A binder at this site on a PIG-L family deacetylase from Oscillospiraceae had to reconcile different kinds of chemistry: small hydrophobic patches along a helix, the exposed backbone of a neighbouring strand, and charges of both signs around them. A nanobody was mutated against this surface, with the best design at each stage serving as the parent sequence. All structures were computed models, and the binding outcomes were predicted from them rather than measured.

The target sequence was: MSEPLRAMMIGAHPDDVDICTCGITKRLVSKGCIVRFVSMTTGNAGHQTMRGEELIKTRVAEAQKSAAYLGATYEILPFDDGRLTPSLEARETLMRTIRNFKPDVIFTNRACDYHPDHRATGQLVQDCSYLMGVPAICPDTPVLRKTPTILYWADGFTDPKPFRSDFARPADDDRETLFHVECCHASQFLDWLPWADDHVDLAGKTHEERVEYLRSTFNWDRGDVDEDVLACLTRQYGAEFAKTVRFAESWQVSEYGAPVSDALKELLIGLD

The starting nanobody was: EVQLVESGGGLVQAGGSLRLSCVASGINISNDQLAWYRQPPGNERDWVATILLDITTYADSVKGRFTVSRDNAKNTLYLQMNSLEPEDTATYYCWDNIYDIWGQGTLVTVSS

Co-folded model of the target and the binder:
């Protein structure tokens, strides 16, 4: 097919997909692929003091900056942060989103996760997989006759089952890009997350001071390749190459999606 | 058939104003995330403004000068552009997130 590959990255909150798929998004866009980010929620609980309309407005603007930087578009769905369930309403909204975009591949998190919204998002994507081919469901949208491939991005959860890296790609060249993406989500990486996770209050600091804080804690060179990813890289590229990789993105193929085509595999793991 | 159709573009001098319209047909846009994008000549498509749950958000380059609004009775999205600058010259597109459809665009040219 001469049409560009269409990829949809589906997460729970503004920033999830940008952070988790930064490297593969950069590659897909560079190859002429069309990339769409989806956040199931507005992210309207993700701040220690900012709330409601002000927080939604802030998070939408940050998401649009990140998408523009990466060459993607960003859909933000109207569900509330911390309150997402795999409800019929959420499933039908996501179904329409998927059918109208017509992705060849979906990236999302597993339903094995610490955050209830992440678990709900993973389940909602799985719920849509078979049903998007059923014409009677959401009949106001065109049915997808071809189920997309579904890939889970990496996580560290082991209960009920560890993540399995079916494919992995070096991401050593994407660190500056990821840092920039984190800075786009200023309310999160320069404010909320330091407060929530590091117990550091950056209120009253200048923007430059907050950026320098993030720069000082960012993983520039410690790496993120574990035994599972290393084994995957070794199978793909050989041991000599694999041992040179400090950072990688990896994916688990969902049994609910289509098999990985040769064309998609080349995009995922091909070296230029 | 589902369509978005932009209108209201044209030639205007710097400092002037224009109001763009985007009329939807075949769908009801009342609760959708809607956005305006623009594509300057020879450049990539840039985000301009979004309306979600009647909350409006703007790119820094247009904040204070542009206003997005929606008239549900007319099934129409608007972009009011004031204090126009030559850098605002672009083809302007509307977008509906639910249906993932774009209008064909309307050209705005701002002369100095």
């Amino acid at each position: 097919m001469s049409e560009p590959l269409r990829a949809m990255m589906i997460g729970a909150h503004p920033d999830d997909v940008d952070i988790c798929t930064c490297g593969i998004t950069k590659r897909l866009v560079s190859k002429g692929c069309i990339v769409r980010f989806v956040s199931m929620t507005t992210g309207n609980a993700g701040h220690q003091t900012m709330r409601g309309e002000e927080l939604i407005k802030t998070r939408v603007a940050e998401a649009q900056k990140s998408a523009a930087y990466l060459g993607a578009t960003y859909e933000i769905l109207p569900f509330d942060d911390g309150r997402l369930t795999p409800s019929l309403e959420a499933r039908e909204t996501l179904m329409r989103t998927i059918r109208n975009f017509k992705p060849d591949v979906i990236f999302t998190n597993r339903a094995c996760d610490y955050h209830p919204d992440h678990r709900a998002t993973g389940q909602l994507v799985q719920d849509c997989s078979y049903l998007m081919g059923v014409p009677a469901i959401c009949p106001d949208t065109p049915v997808l006759r071809k189920t997309p491939t579904i890939l889970y991005w990496a996580d560290g959860f082991t209960d009920p089952k560890p993540f399995r890296s079916d494919f992995a790609r070096p991401a050593d060249d994407d660190r500056e890009t990821l840092f920039h993406v984190e800075c786009c989500h200023a309310s999160q990486f320069l404010d909320w997350l330091p407060w929530a996770d590091d117990h550091v209050d950056l209120a009253g600091k200048t923007h430059e001071e907050r950026v320098e804080y993030l720069r000082s804690t960012f993983n520039w060179d410690r790496g993120d390749v574990d035994e599972d990813v290393l084994a995957c890289l070794t199978r793909q590229y050989g041991a000599e190459f694999a041992k040179t990789v400090r950072f990688a993105e990896s994916w688990q193929v969902s049994e609910y999606g289509a098999p990985v085509s040769d064309a998609l595999k080349e995009l995922l793991i091909g070296l230029d | 058939e589902v369509q978005l159709v932009e209108s209201g573009g044209g030639l205007v001098q710097a400092g002037g104003s224009l109001r763009l319209s985007c009329v939807a047909s075949g769908i009801n846009i009342s609760n959708d995330q809607l956005a305006w994008y623009r594509q300057p000549p020879g450049n990539e498509r840039d985000w301009v403004a979004t309306i979600l749950l009647d909350i409006t958000t703007y790119a820094d380059s247009v904040k204070g000068r542009f206003t997005v609004s929606r008239d549900n009775a007319k099934n129409t999205l608007y972009l009011q552009m004031n204090s126009l600058e030559p850098e605002d010259t672009a083809t302007y597109y509307c977008w509906d997130n639910i249906y993932d459809i774009w209008g064909q665009g309307t050209l705005v040219t701002v002369s100095s």

Numbering runs sequentially along each chain and follows no antibody scheme.

The first mutant combined Leu52→Val and Thr57→Val in CDR2, where the leucine had rested on target Ile76 and the threonine on target Val60 and Ala61. Under these mutations, the interface was predicted to become neither stronger nor weaker, and the parent sequence was kept. Val57 made the same contacts as threonine, while Val52 exchanged Ile76 for Val60, apparently an even trade overall.

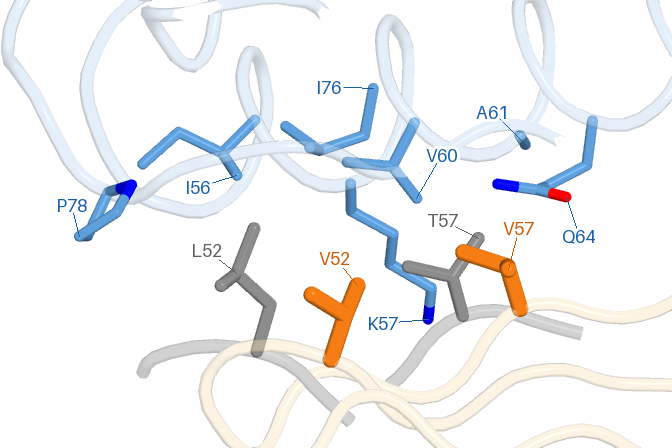
Leu52→Val and Thr57→Val near target Val60, Ala61 and Ile76, with old side chains gray, new ones orange and target residues blue. In every panel, a dashed line is a polar contact in that particular model; some don't hold up in repeat predictions, and the text doesn't count them.

Gln33→Pro, Leu52→Tyr and Asn97→Ser altered all three CDRs. Gln33 had hydrogen-bonded to the backbone of target Ile76, Leu52 had touched that same residue, and Asn97 had met target Glu75. With these changes, predicted affinity fell sharply. No reliable complex emerged; proline's inability to donate a hydrogen bond and tyrosine's bulk were both plausible causes.

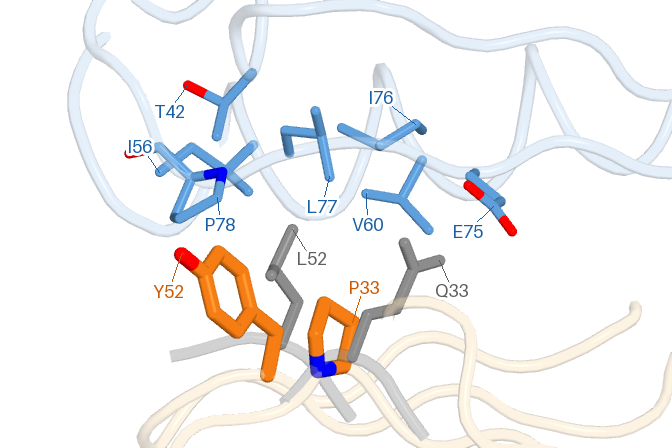
Gln33→Pro and Leu52→Tyr, overlaid on the parent pose near target Val60, Glu75 and Ile76.

Next came Thr56→Asp, Thr57→Val and Ile98→Lys. Thr56 had only grazed target Lys57, Thr57 had covered Val60 and Ala61 on the target helix, and Ile98 in CDR3 had touched target Arg96 and made a backbone hydrogen bond to target Asn100. In terms of predicted binding, this was a large improvement, and the mutant became the parent sequence. Asp56 formed a salt bridge with Lys57, Val57 extended its packing to that lysine, and Lys98 lay against Asn100. Engaging both the charge and the aliphatic stem of Lys57 probably helped, although no mutation was tested alone.

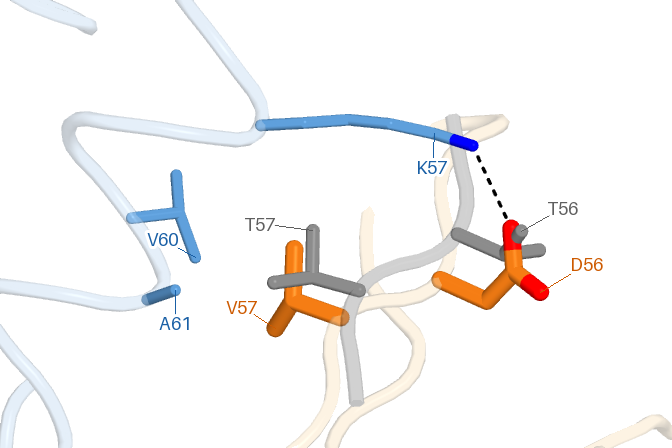
Thr56→Asp and Thr57→Val beside target Lys57, Val60 and Ala61.

Thr50→Asn, Leu53→Pro and Tyr58→Arg all fell in CDR2. Leu53 had packed against target Pro78, whereas Thr50 and Tyr58 had merely brushed target Gln64 and Ala61, respectively. Relative to the parent sequence, the mutations seemed to strongly disfavor complex formation in the model. The binder could not be placed with confidence, perhaps because proline distorted the loop.

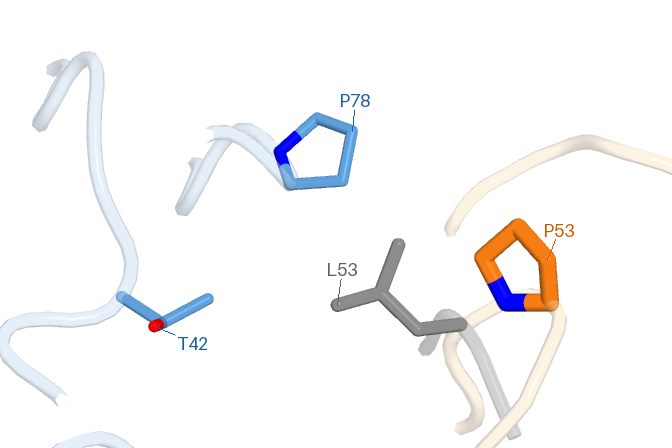
Leu53→Pro near target Thr42 and Pro78.

Ile55→Leu was paired with Tyr99→Glu. Ile55 had sat against Glu53, Ile56 and Lys57 of the target helix, while Tyr99 in CDR3 had no persistent partner. Modelled in complex with the target, this mutant was seemingly a stronger binder, and both mutations were carried forward. Neither position changed partners, so the local contacts did not explain the gain. Elsewhere, binder Asp56 added a backbone hydrogen bond to Lys57, framework Trp102 reached target Thr73, and framework Asp60 lost its salt bridge to target Lys65, suggesting a small shift in seating.

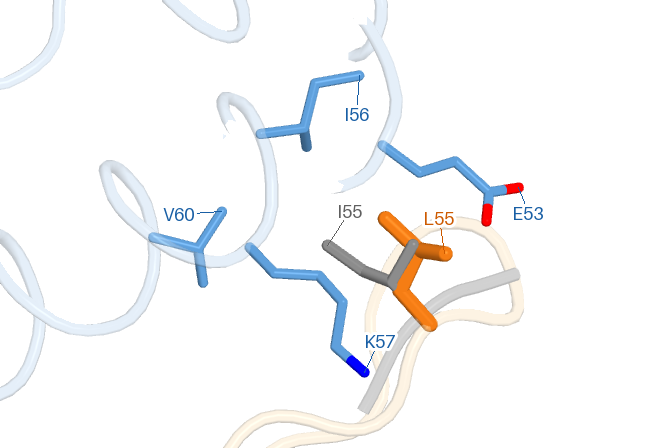
Ile55→Leu beside target Glu53, Ile56 and Lys57.

Another mutant carried Leu53→Ile, Val57→Pro and Lys98→Trp, replacing residues that had met target Pro78, the target helix and, faintly, target Asn100. Under these mutations, the interface was expected to become much weaker. No dependable pose was found, though proline may have strained the backbone next to the Asp56 salt bridge.

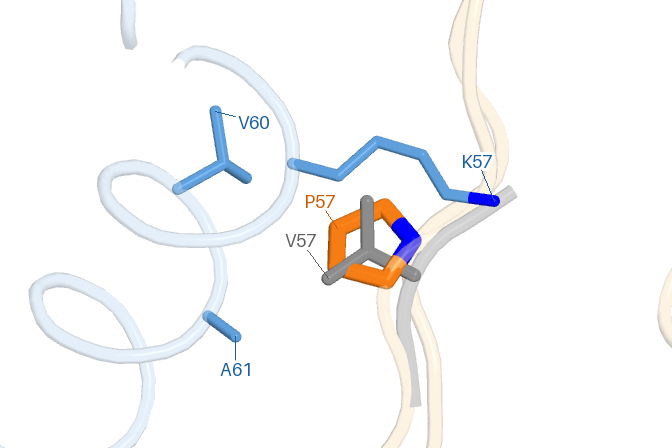
Val57→Pro, overlaid on the parent pose near target Lys57, Val60 and Ala61.

Gln33→Glu was then combined with Leu52→Val. In the parent sequence, Gln33 hydrogen-bonded to the backbone of target Tyr74 and Ile76, and Leu52 spanned target Val60 and Ile76. With this pair, computed affinity decreased greatly. Glu33 left the strand for target Gln64, and Val52 retained only Val60. Glutamate lacks the amide donor that a backbone carbonyl needs, and its charge may also have been unwelcome near target Glu75.

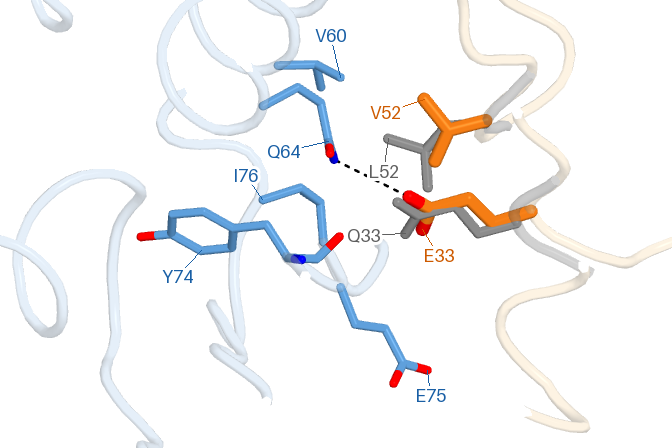
Gln33→Glu and Leu52→Val near target Val60, Gln64, Tyr74 and Ile76.

Asp56→Asn and Val57→Arg changed the salt-bridging partner of target Lys57 and the valine packed beside it. For predicted binding, this was a long step backward. The model gave no trustworthy arrangement, but removing a negative charge and adding a positive one beside a lysine could have turned attraction into repulsion.

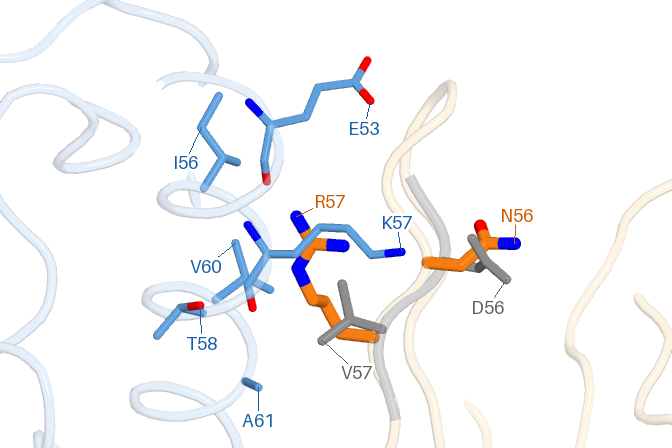
Asp56→Asn and Val57→Arg, overlaid on the parent pose near target Lys57, Val60 and Ala61.

Thr50→Arg and Asp56→Glu lengthened two side chains, one scarcely reaching target Gln64 and the other paired with target Lys57. Compared with the parent sequence, they were predicted to disfavor complex formation heavily, and the binding geometry was unresolved. Since position 56 kept its charge, crowding by arginine or the extra reach of glutamate may have been responsible.

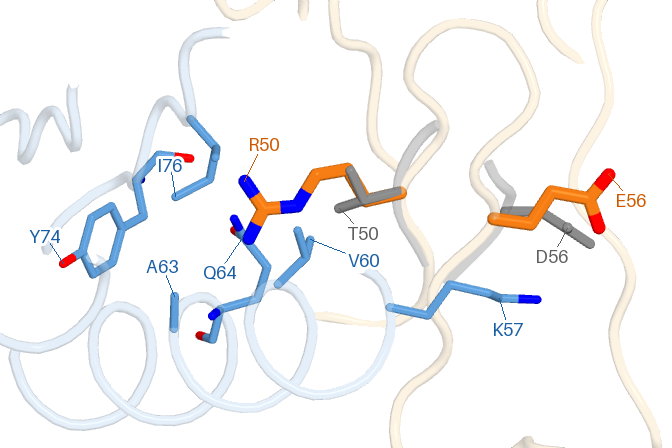
Thr50→Arg and Asp56→Glu, overlaid on the parent pose near target Lys57, Val60 and Gln64.

Thr50→Pro and Lys98→Leu replaced residues with only glancing contacts, to target Gln64 and Asn100 respectively. As modelled, the mutant appeared to be a far weaker binder and had no well-defined pose. Such marginal contacts hardly explained the loss; proline may instead have disturbed the base of CDR2.

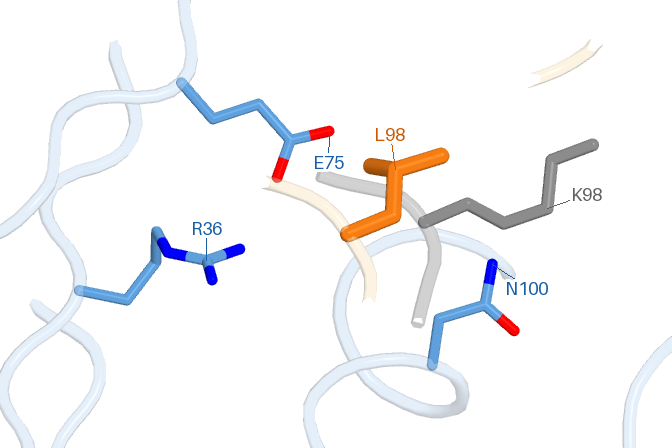
Lys98→Leu near target Arg36, Glu75 and Asn100.

Leu55→Ser and Trp95→Gly involved the leucine on the target helix and the CDR3 tryptophan lying against target Arg36 and Thr73. Under these mutations, the predicted interface became far weaker. No convincing complex remained, plausibly because hydrophobic surface had been stripped from two loops at once.

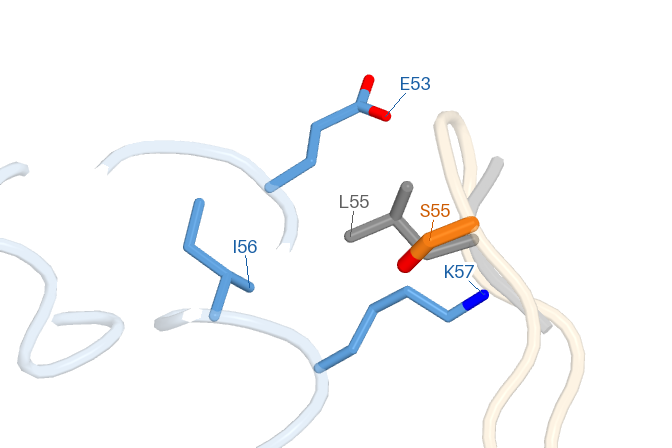
Leu55→Ser, overlaid on the parent pose near target Glu53, Ile56 and Lys57.

The same helix and strand contacts were varied by Leu55→Ile and Trp95→Arg. Here affinity was predicted to decrease, and the parent sequence stood. Ile55 kept the leucine's partners, but Arg95 brought a positive charge close to target Arg36, probably a repulsive pairing. The binder also lost the Asp56 backbone hydrogen bond and the Trp102 contact that had arrived with Leu55, hinting that leucine supported both.

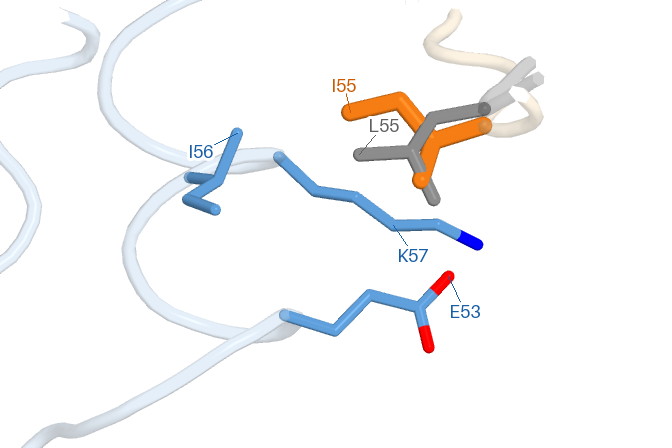
Leu55→Ile beside target Glu53, Ile56 and Lys57.

Thr50→Ser, Leu55→Ile and Val57→Glu changed a light contact with target Gln64 and two residues packed along the target helix. In predicted binding, the mutant fell far behind the parent sequence. Its pose was uncertain, but a carboxylate would likely be costly to bury against target Val60 and Ala61.

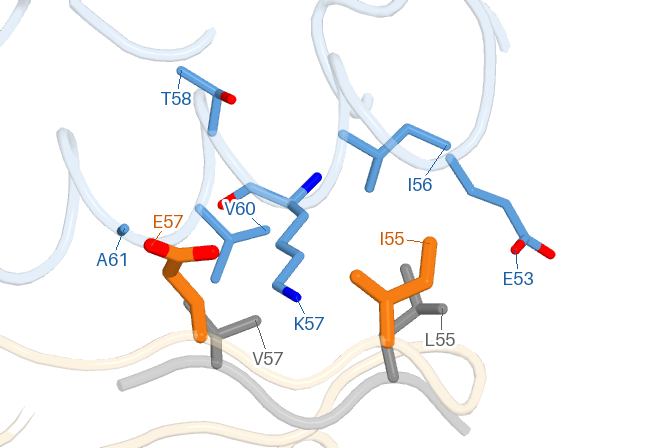
Leu55→Ile and Val57→Glu near target Glu53, Lys57, Val60 and Ala61.

Leu34→Thr was introduced with Leu52→Val. Leu34 in CDR1 had made no lasting contact with the target, while Leu52 had bridged target Val60 and Ile76. Relative to the parent sequence, the pair seemed to favor complex formation in the model, and both were retained. Thr34 likewise found no partner, Val52 touched only Val60, and binder Asp100 lost its salt bridge to target Arg6, so the contacts left the gain unexplained. Because Val52 had also appeared in mutants that did not improve, an indirect effect of Thr34 was possible.

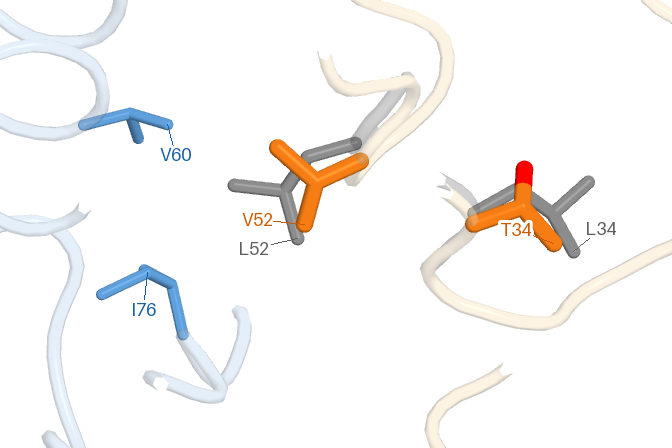
Leu34→Thr and Leu52→Val, shown with target Val60 and Ile76.

Gln33→Glu and Val52→Ile replaced the glutamine bonded to the target strand and the valine on target Val60. Modelled with the target, this mutant was seemingly a much weaker binder. Ile52 reached both Val60 and target Ile76, while Glu33 bonded to target Gln64 and the Ile76 backbone but no longer to target Tyr74. Both mutants containing Glu33 thus lost the Tyr74 bond and fared badly, which implicated the glutamate without isolating it.

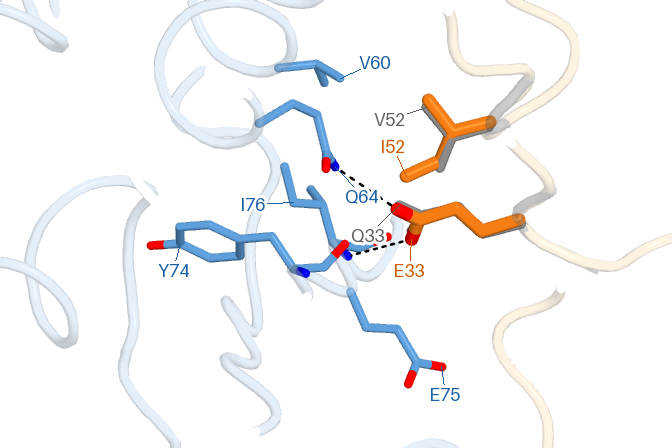
Gln33→Glu and Val52→Ile near target Val60, Gln64, Tyr74 and Ile76.

The best design therefore carried Leu34→Thr, Leu52→Val, Ile55→Leu, Thr56→Asp, Thr57→Val, Ile98→Lys and Tyr99→Glu. It had a confidently modelled interface and was predicted to bind far better than the starting nanobody.

Its sequence was: EVQLVESGGGLVQAGGSLRLSCVASGINISNDQTAWYRQPPGNERDWVATIVLDLDVYADSVKGRFTVSRDNAKNTLYLQMNSLEPEDTATYYCWDNKEDIWGQGTLVTVSS

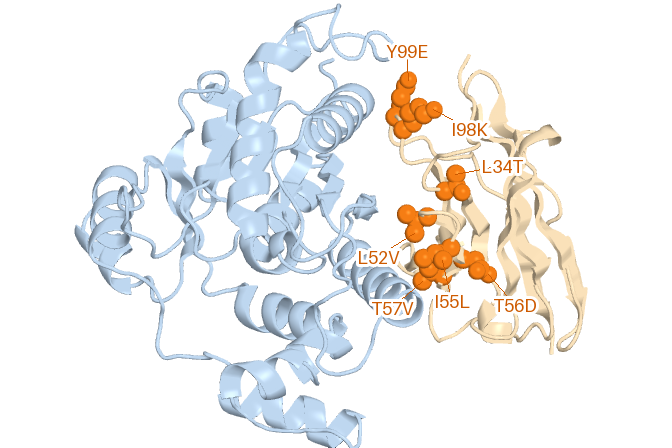
The final complex, with the target pale blue, the binder pale orange and side chains that differ from the start as orange spheres.

Overall, the predictions favored a CDR2 that laid aliphatic side chains on the target helix, with Val52 and Val57 at target Val60, Leu55 against target Glu53, Ile56 and Lys57, and a short acidic Asp56 paired with that lysine. Binder Leu53 on target Pro78 and framework Trp47 on target Ala61 and Gln64 flanked this patch. Along the strands, they favored a neutral amide at binder position 33 for the backbone of target Tyr74 and Ile76, and an aromatic Trp95 against target Arg36 and Thr73, accompanied by binder Asn97 at target Glu75 and binder Asp100 bridging to Arg36. Although mutations were only tested in combination, the predictions argued against proline at binder positions 33, 50, 53 or 57, glutamate at 33, either charge at 57, replacement of Asp56, very small residues at 55 and 95, and a positive charge at 95 facing target Arg36.